Target, a putative exported protein from Bacteroides: MKTITFFKRVLASAALVSVCGFACATNNGKQFIHNDTMEGGKLVCREIYAMNDAASGILNPVKMYKYSYDTDQQKTVKSTYAWNIFKNTWETESRTVISRYETETSVEYSVWNKEKGSFDLSKKIYIHN

Starting design, a 79-residue minibinder: NKKLKKLKRELKSRIIQAFMKNLEANPSGDPAYREIAAALGVDASEDSEEVDEAYKQYLFNLIDKLKAELDKVDAALAQ

Here is the predicted structure of the unmutated complex.
């Protein structure tokens, strides 16, 4: 439970940039909208869309995050998917894995390598508990 | 040692946030991303592999710096 609560607060603080009232009035840049799926009070999926043209109201898929929480093994996985506009499907992009052990916590970030069909480790650290 | 334990929790949280918030997500909301784009002469609203790679390296460097500070705190707590 405490691991899930901690991860939920970290993810909540990482929410997309919210409204900047004055900047929004003077800037017609991209805006991002998200659709969150909650399960038992925990975020399990966040879909992110871009609105490139406010007049059209068309939403284009950009990113999707999926979250899994394994309290028995004290592991949390954030999986990131990018939208492929040619195939109209989500494709694996990266993942972050937090693993808690008795005396340490590891955090690793890996990027999907399409040529290998596997993840390449990009960054990993250990934190003493 | 209350101050050191509080700092340890804060450093752990910042490291995890850097892994979660900015390594793979929409980076345009981070002021650091916009600063990097500006330094490279790229509009932050445009897709740029060069800016994305520079931003990733910025985050990796931040994680390394935070980990170094955390190691100092751990050493102090181990006395």
């Amino acid at each position: 439970m405490k691991t899930i609560t901690f991860f939920k607060r970290v993810l909540a603080s990482a929410a997309l940039v919210s409204v900047c009232g004055f900047a929004c009035a003077t800037n017609n840049g991209k805006q991002f909208i998200h659709n969150d799926t909650m399960e038992g009070g925990k975020l399990v999926c966040r879909e992110i869309y871009a609105m490139n043209d406010a007049a059209s109201g068309i939403l284009n898929p950009v990113k999707m995050y999926k979250y899994s929480y394994d309290t028995d093994q004290q592991k949390t996985v954030k999986s990131t998917y990018a939208w492929n506009i040619f195939k109209n499907t989500w494709e694996t992009e990266s993942r972050t894995v937090i693993s808690r052990y008795e005396t340490e916590t590891s955090v690793e970030y890996s990027v999907w390598n399409k040529e290998k069909g596997s993840f390449d480790l990009s960054k990993k650290i250990y934190i003493h508990n | 040692n209350k101050k050191l334990k509080k700092l340890k929790r804060e450093l752990k949280s910042r490291i995890i946030q850097a892994f979660m918030k900015n390594l793979e997500a929409n980076p345009s909301g981070d002021p650091a991303y916009r600063e990097i784009a500006a330094a490279l002469g790229v509009d932050a609203s445009e897709d740029s592999e060069e800016v994305d790679e520079a931003y990733k390296q910025y985050l990796f460097n931040l994680i390394d710096k935070l980990k170094a500070e955390l190691d100092k705190v751990d050493a102090a707590l181990a006395q």

The site lies mainly on the target's β-strands. From the binder's first helix, I15 rests on target I125 and I127, and F19 lies against target V107, E108, Y109, K123 and I125. The third helix adds F60, I63, D64 and L70 along target K123, I125 and I127. All structures and outcomes here are computed predictions, not measurements.

## Step 1: M20D

M to D at position 20 yields a binder predicted to grip the target far less firmly than the starting design. In the first helix, M20 lies against target K78 and T96 and hydrogen-bonds to K78 through its backbone. D20 instead forms a salt bridge with target R100, in a different pose. A short, charged side chain probably cannot replace methionine's packing, and M20 stays.

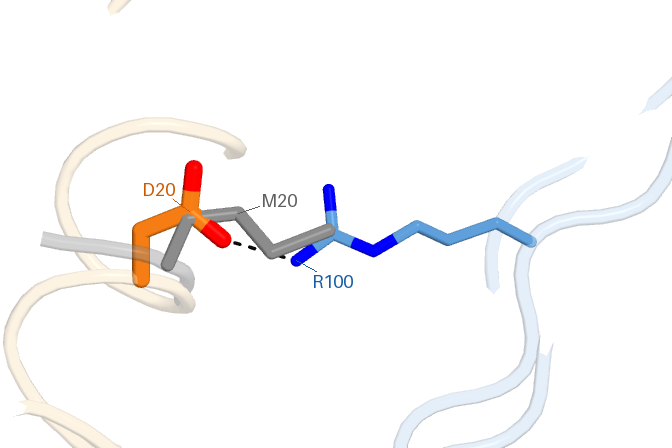
M20D near target R100, with the old binder laid onto the new pose: old side chain gray, new one orange, target residues blue. These views use one predicted model apiece and draw its polar contacts as dashes; a bond that most other predictions lack is treated as absent in the text.

## Step 2: P27V and Y33F

Predicted effect on affinity of P to V at position 27 with Y to F at position 33: beneficial. Loop residue P27 has no lasting target contact, whereas V27 meets the hydrophobic target F32 and I48. Position 33, in the second helix, makes no stable contact either way. The pose shifts, bringing binder E24 onto target Y65 and drawing binder N26 back from F32. Valine's packing is a plausible cause, but neither mutation is tested alone. Both are carried forward.

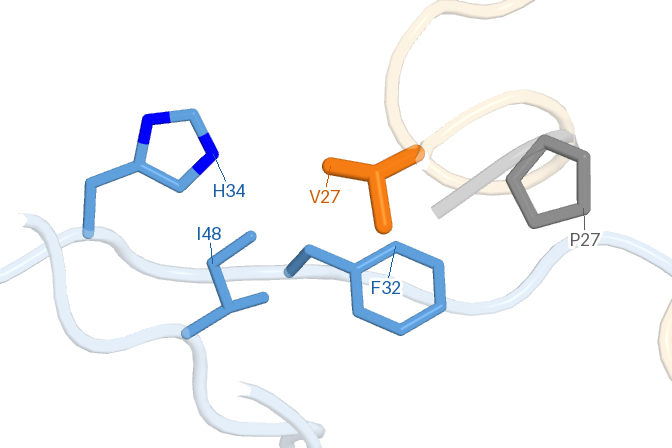
P27V with target F32, H34 and I48, the old binder laid onto the new pose.

## Step 3: N26Q

N to Q at position 26 is flagged by the prediction as possibly neutral for affinity. Loop residue N26 only grazes target F32, while the longer glutamine settles against it. Binder F19 gains contact with target T96, but binder S45 leaves target N28. These changes may cancel, and N26 stays.

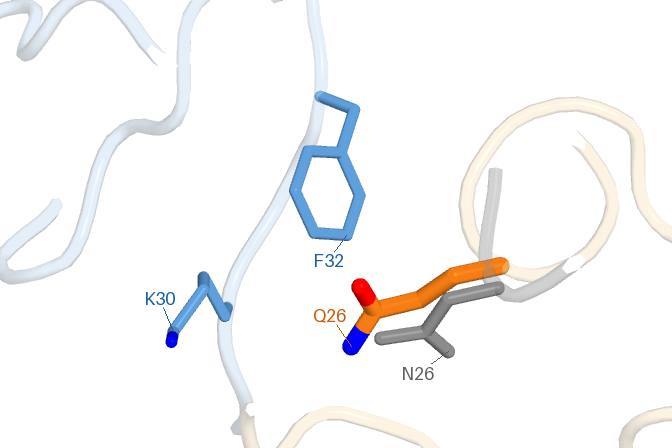
N26Q with target K30 and F32.

## Step 4: F19N and F60W

With F to N at position 19 and F to W at position 60, modelled affinity seems far lower than that of the best design so far. F19 ordinarily spreads across the target's strands, and F60 lies on target Y109 and K123. The variant cannot be placed reliably, so its contacts are unknown. Losing one ring, enlarging the other, or both could be responsible. Neither mutation is kept.

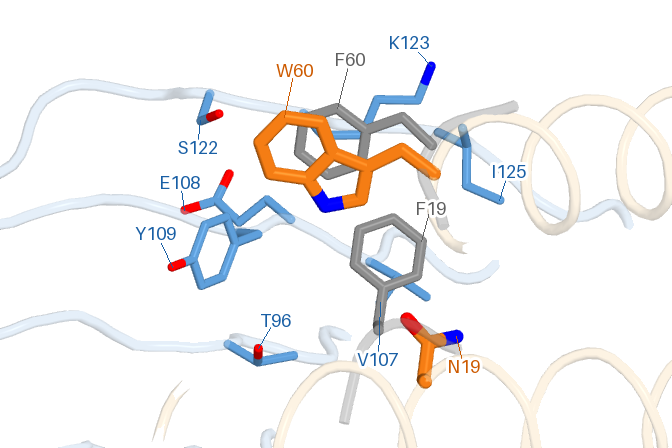
F19N and F60W laid onto the earlier pose, with target T96, V107, E108, Y109, S122, K123 and I125.

## Step 5: F19W and D43N

F to W at position 19 with D to N at position 43 yields a binder expected to hold the target far less firmly. Again no dependable pose emerges. Loop residue D43 only brushes target N28, so suspicion falls on tryptophan, which may be too bulky for phenylalanine's place on the strands. The pairing leaves this unproven, and both mutations are dropped.

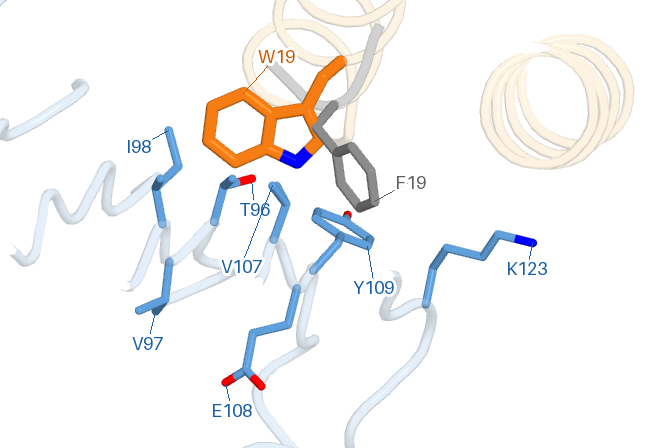
F19W laid onto the earlier pose, with target T96, V97, I98, V107, E108, Y109 and K123.

## Step 6: I15Y

Computed effect on affinity of I to Y at position 15: strongly detrimental. Binder I15 makes aliphatic contact with target I125 and I127, while the tyrosine variant has no trustworthy pose. A large ring with a polar tip probably fits poorly between helix and strand. I15 stays.

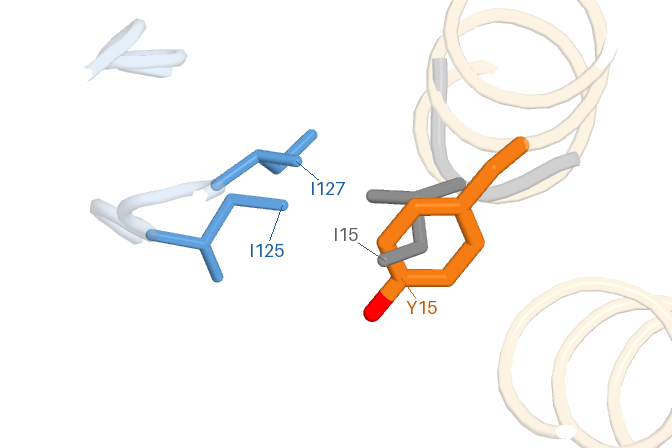
I15Y with target I125 and I127.

## Step 7: D43E

D to E at position 43 is flagged for a predicted loss of affinity. D43 skims target N28, and the longer E43 finds no regular partner. Binder M20 and V27 gain contacts with target Y67 and K63 respectively, but binder N22 loses its packing on target Y109, and S45 leaves target N28. The cost may therefore be indirect. D43 stays.

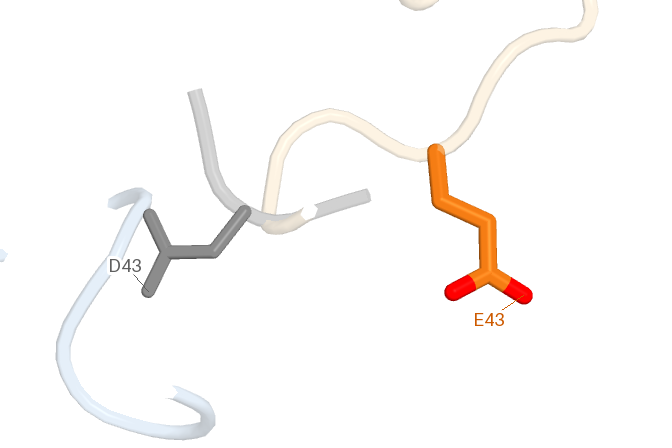
D43E, the old binder laid onto the new pose, with no target residue near enough to draw.

## Step 8: N22I

With N to I at position 22, predicted affinity appears higher than that of the best design so far. In the first helix, N22 both touches and hydrogen-bonds to target Y109. I22 keeps only the packing, which suggests that a nonpolar surface against this ring is worth more than the bond. Binder L23 gains contact with target R95, and the V27 backbone bonds to target N27. Binder M20 loses its backbone bond to target K78, and S45 its contact with target N28. I22 is carried forward.

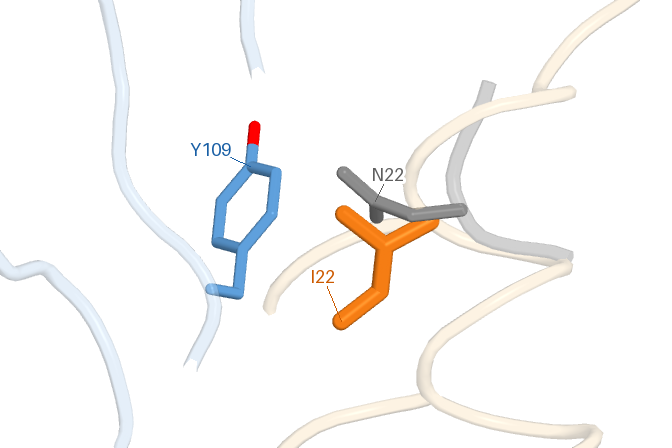
N22I with target Y109.

## Step 9: L23D

L to D at position 23 yields a binder modelled to grip the target more firmly. Loop residue L23 lies among target K78, T80, S94, R95 and Y109, a largely polar group. D23 retains T80, hydrogen-bonds to S94 and makes backbone hydrogen bonds to target K63 and Y65. The backbones of binder M20 and N26 now bond to target K78 and N28 respectively, and binder K56 meets Y109. Aspartate probably suits this lysine-rich patch better than leucine, and it is carried forward.

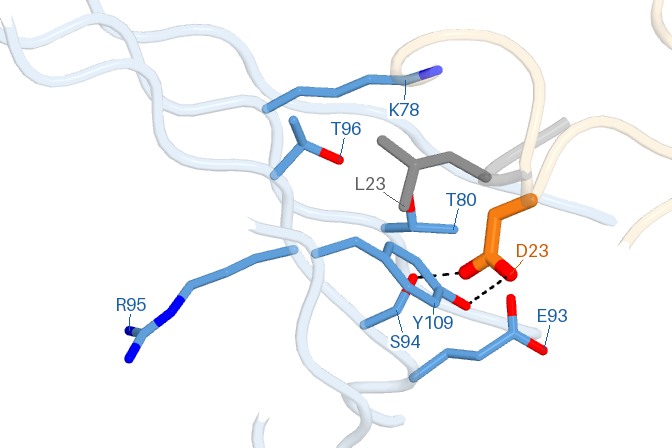
L23D with target K78, T80, E93, S94, R95, T96 and Y109.

## Step 10: S45R

Effect on affinity of S to R at position 45: essentially none expected. Loop residue S45 sits against target G29, while R45 just reaches target K30. Arginine gains no salt bridge beside that like charge, and S45 stays.

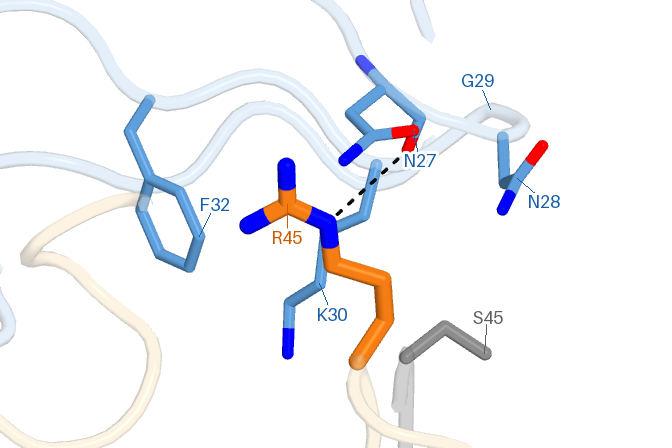
S45R with target N27, N28, G29, K30 and F32.

## Step 11: N26D and L70P

N to D at position 26 with L to P at position 70 is flagged for a computed drop in affinity. Position 26 trades its backbone bond to target N28 for contact with F32, and position 70 nearly loses target I127. Binder V27 leaves target F32 and I48, and E24 leaves target Y65, although binder K12 and A25 gain target T105 and K63 respectively. Proline may distort the third helix, or the loop rearrangement may be costly. Neither mutation is kept.

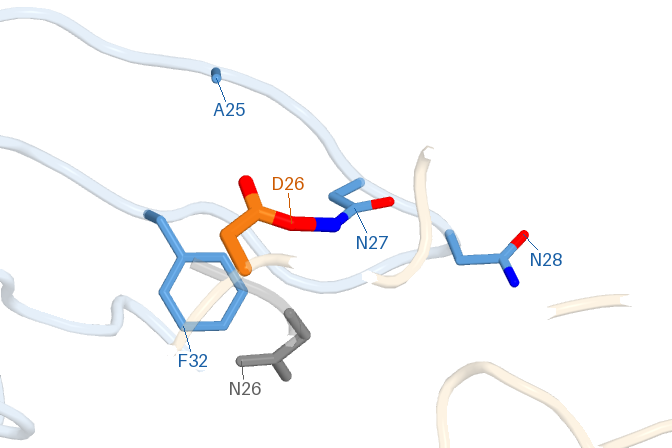
N26D with target A25, N27, N28 and F32.

## Step 12: A44L

With A to L at position 44, modelled affinity seems about the same. Loop residue A44 touches target N28, but leucine finds no lasting contact, so its extra surface apparently goes unused. Binder N26 exchanges its backbone bond to N28 for packing against target F32. A44 stays.

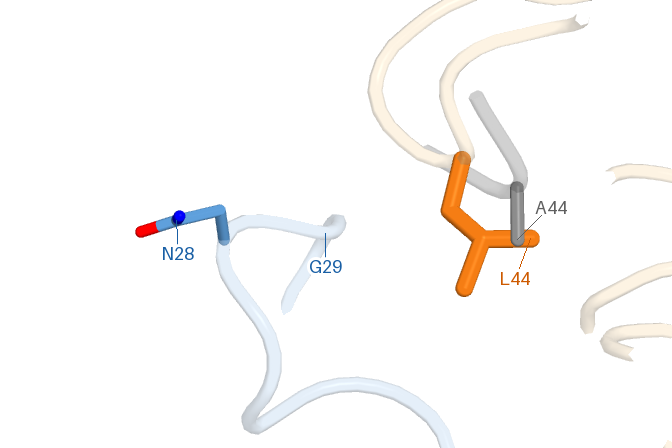
A44L with target N28 and G29.

## Step 13: S45K

S to K at position 45 yields a binder predicted to grip about as firmly as the best design so far. Lysine rests on target G29 just as serine does. As with arginine, length and positive charge seem to add nothing, and S45 stays.

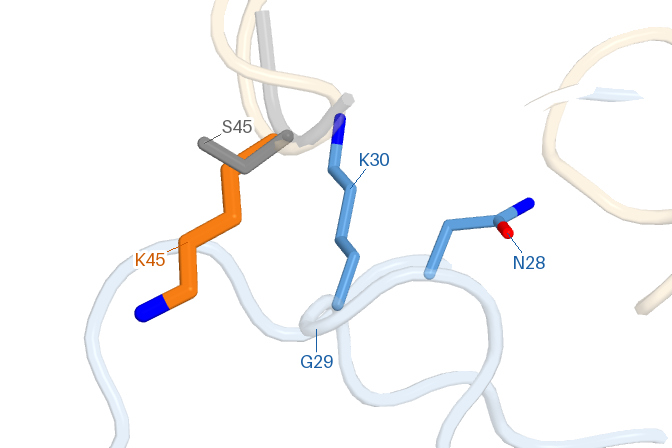
S45K with target N28, G29 and K30.

## Step 14: K8Y

Expected effect on affinity of K to Y at position 8: little or none. In the first helix, K8 hydrogen-bonds to the backbone of target H128 and N129. Tyrosine keeps the H128 bond and leans on target I127 and H128, perhaps offsetting the lost N129 bond. K8 stays.

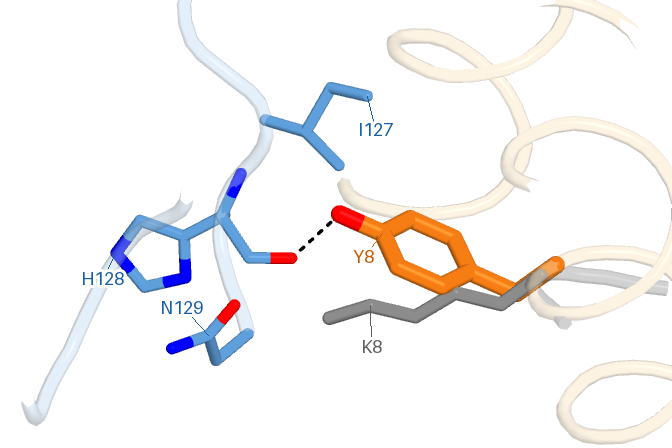
K8Y with target I127, H128 and N129.

## Step 15: K8L

K to L at position 8 is flagged as making little difference to predicted affinity. Leucine cannot form lysine's hydrogen bonds and has no consistent target contact. Binder K12 bonds to the target H128 backbone instead, and binder I16 meets target V107, which may compensate. K8 stays.

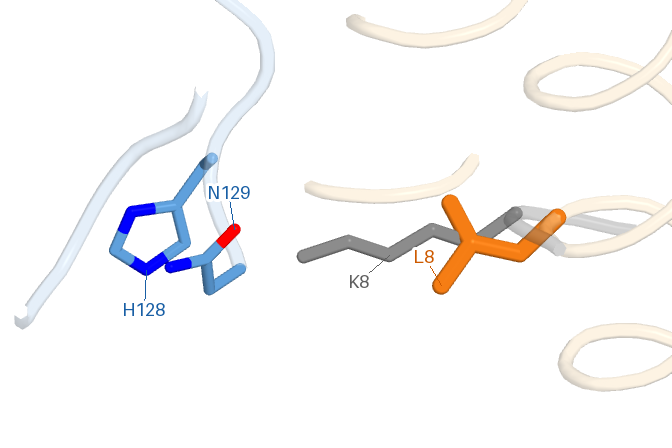
K8L with target H128 and N129.

## Step 16: S45G

With S to G at position 45, computed affinity appears roughly unchanged. Contact with target G29 gives way to a hydrogen bond between the backbones of G45 and target N28, and binder N26 moves its backbone bond from target N28 to N27. The side chain at 45 seems dispensable, but the mutation is not kept.

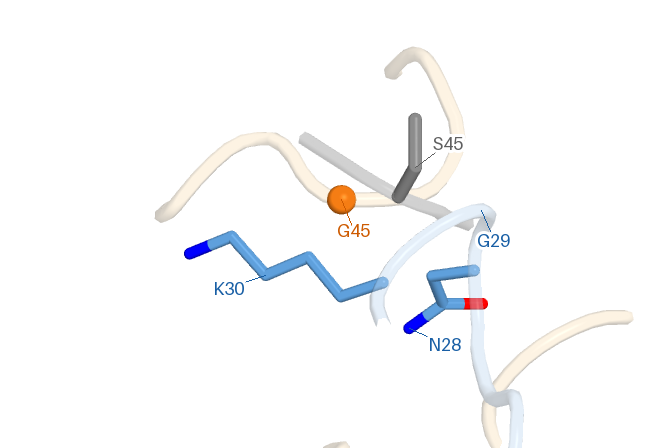
S45G with target N28, G29 and K30.

## Step 17: L70M

L to M at position 70 yields a binder expected to hold the target about as firmly. Both hydrophobic side chains reach target I127 from the third helix, which probably explains the tolerance. Binder K12 gains packing and a hydrogen bond with target T105, while binder K67 loses its bond to the target Y126 backbone. L70 stays.

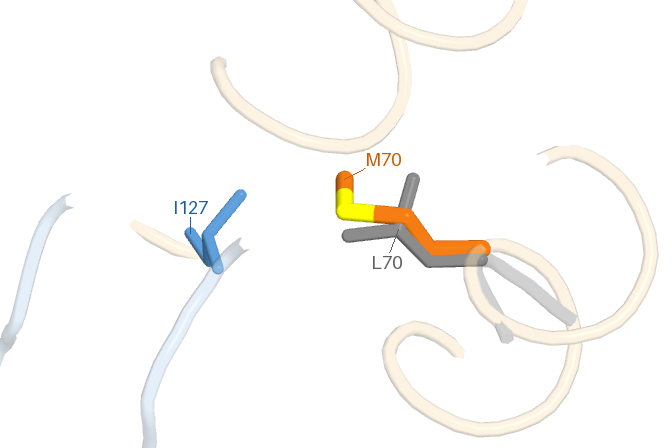
L70M with target I127.

## What the target wants from a binder

The best design overall comes from step 9. It carries N22I, L23D, P27V and Y33F, and is predicted to bind far better than the start.

Final design: NKKLKKLKRELKSRIIQAFMKIDEANVSGDPAFREIAAALGVDASEDSEEVDEAYKQYLFNLIDKLKAELDKVDAALAQ

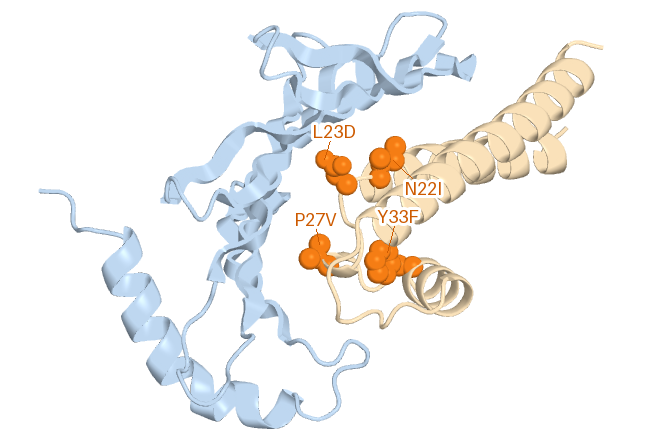
The whole final complex, target pale blue and binder pale orange, with side chains that differ from the start as orange spheres.

The predictions favor a closely fitted hydrophobic face on the first helix: isoleucine at 15 against target I125 and I127, phenylalanine at 19 across the strands, and isoleucine at 22 against target Y109. The third helix supports this face with F60, I63 and leucine or methionine at 70, plus a salt bridge from D64 to target K123, though 63 and 64 are never varied.

Around the end of the first helix, they favor methionine over aspartate at 20, but aspartate over leucine at 23, where the target offers hydrogen-bond partners. Valine at 27, introduced together with F33, covers target F32 and I48. Binder positions 8, 44 and 45 tolerate the substitutions tried, as 26 tolerates glutamine, without clear gain.

The predictions argue against tyrosine at 15, aspartate at 20 and glutamate at 43. Replacing F19 with asparagine or tryptophan, or putting proline at 70, also looks unfavorable, although that evidence comes only from paired mutations.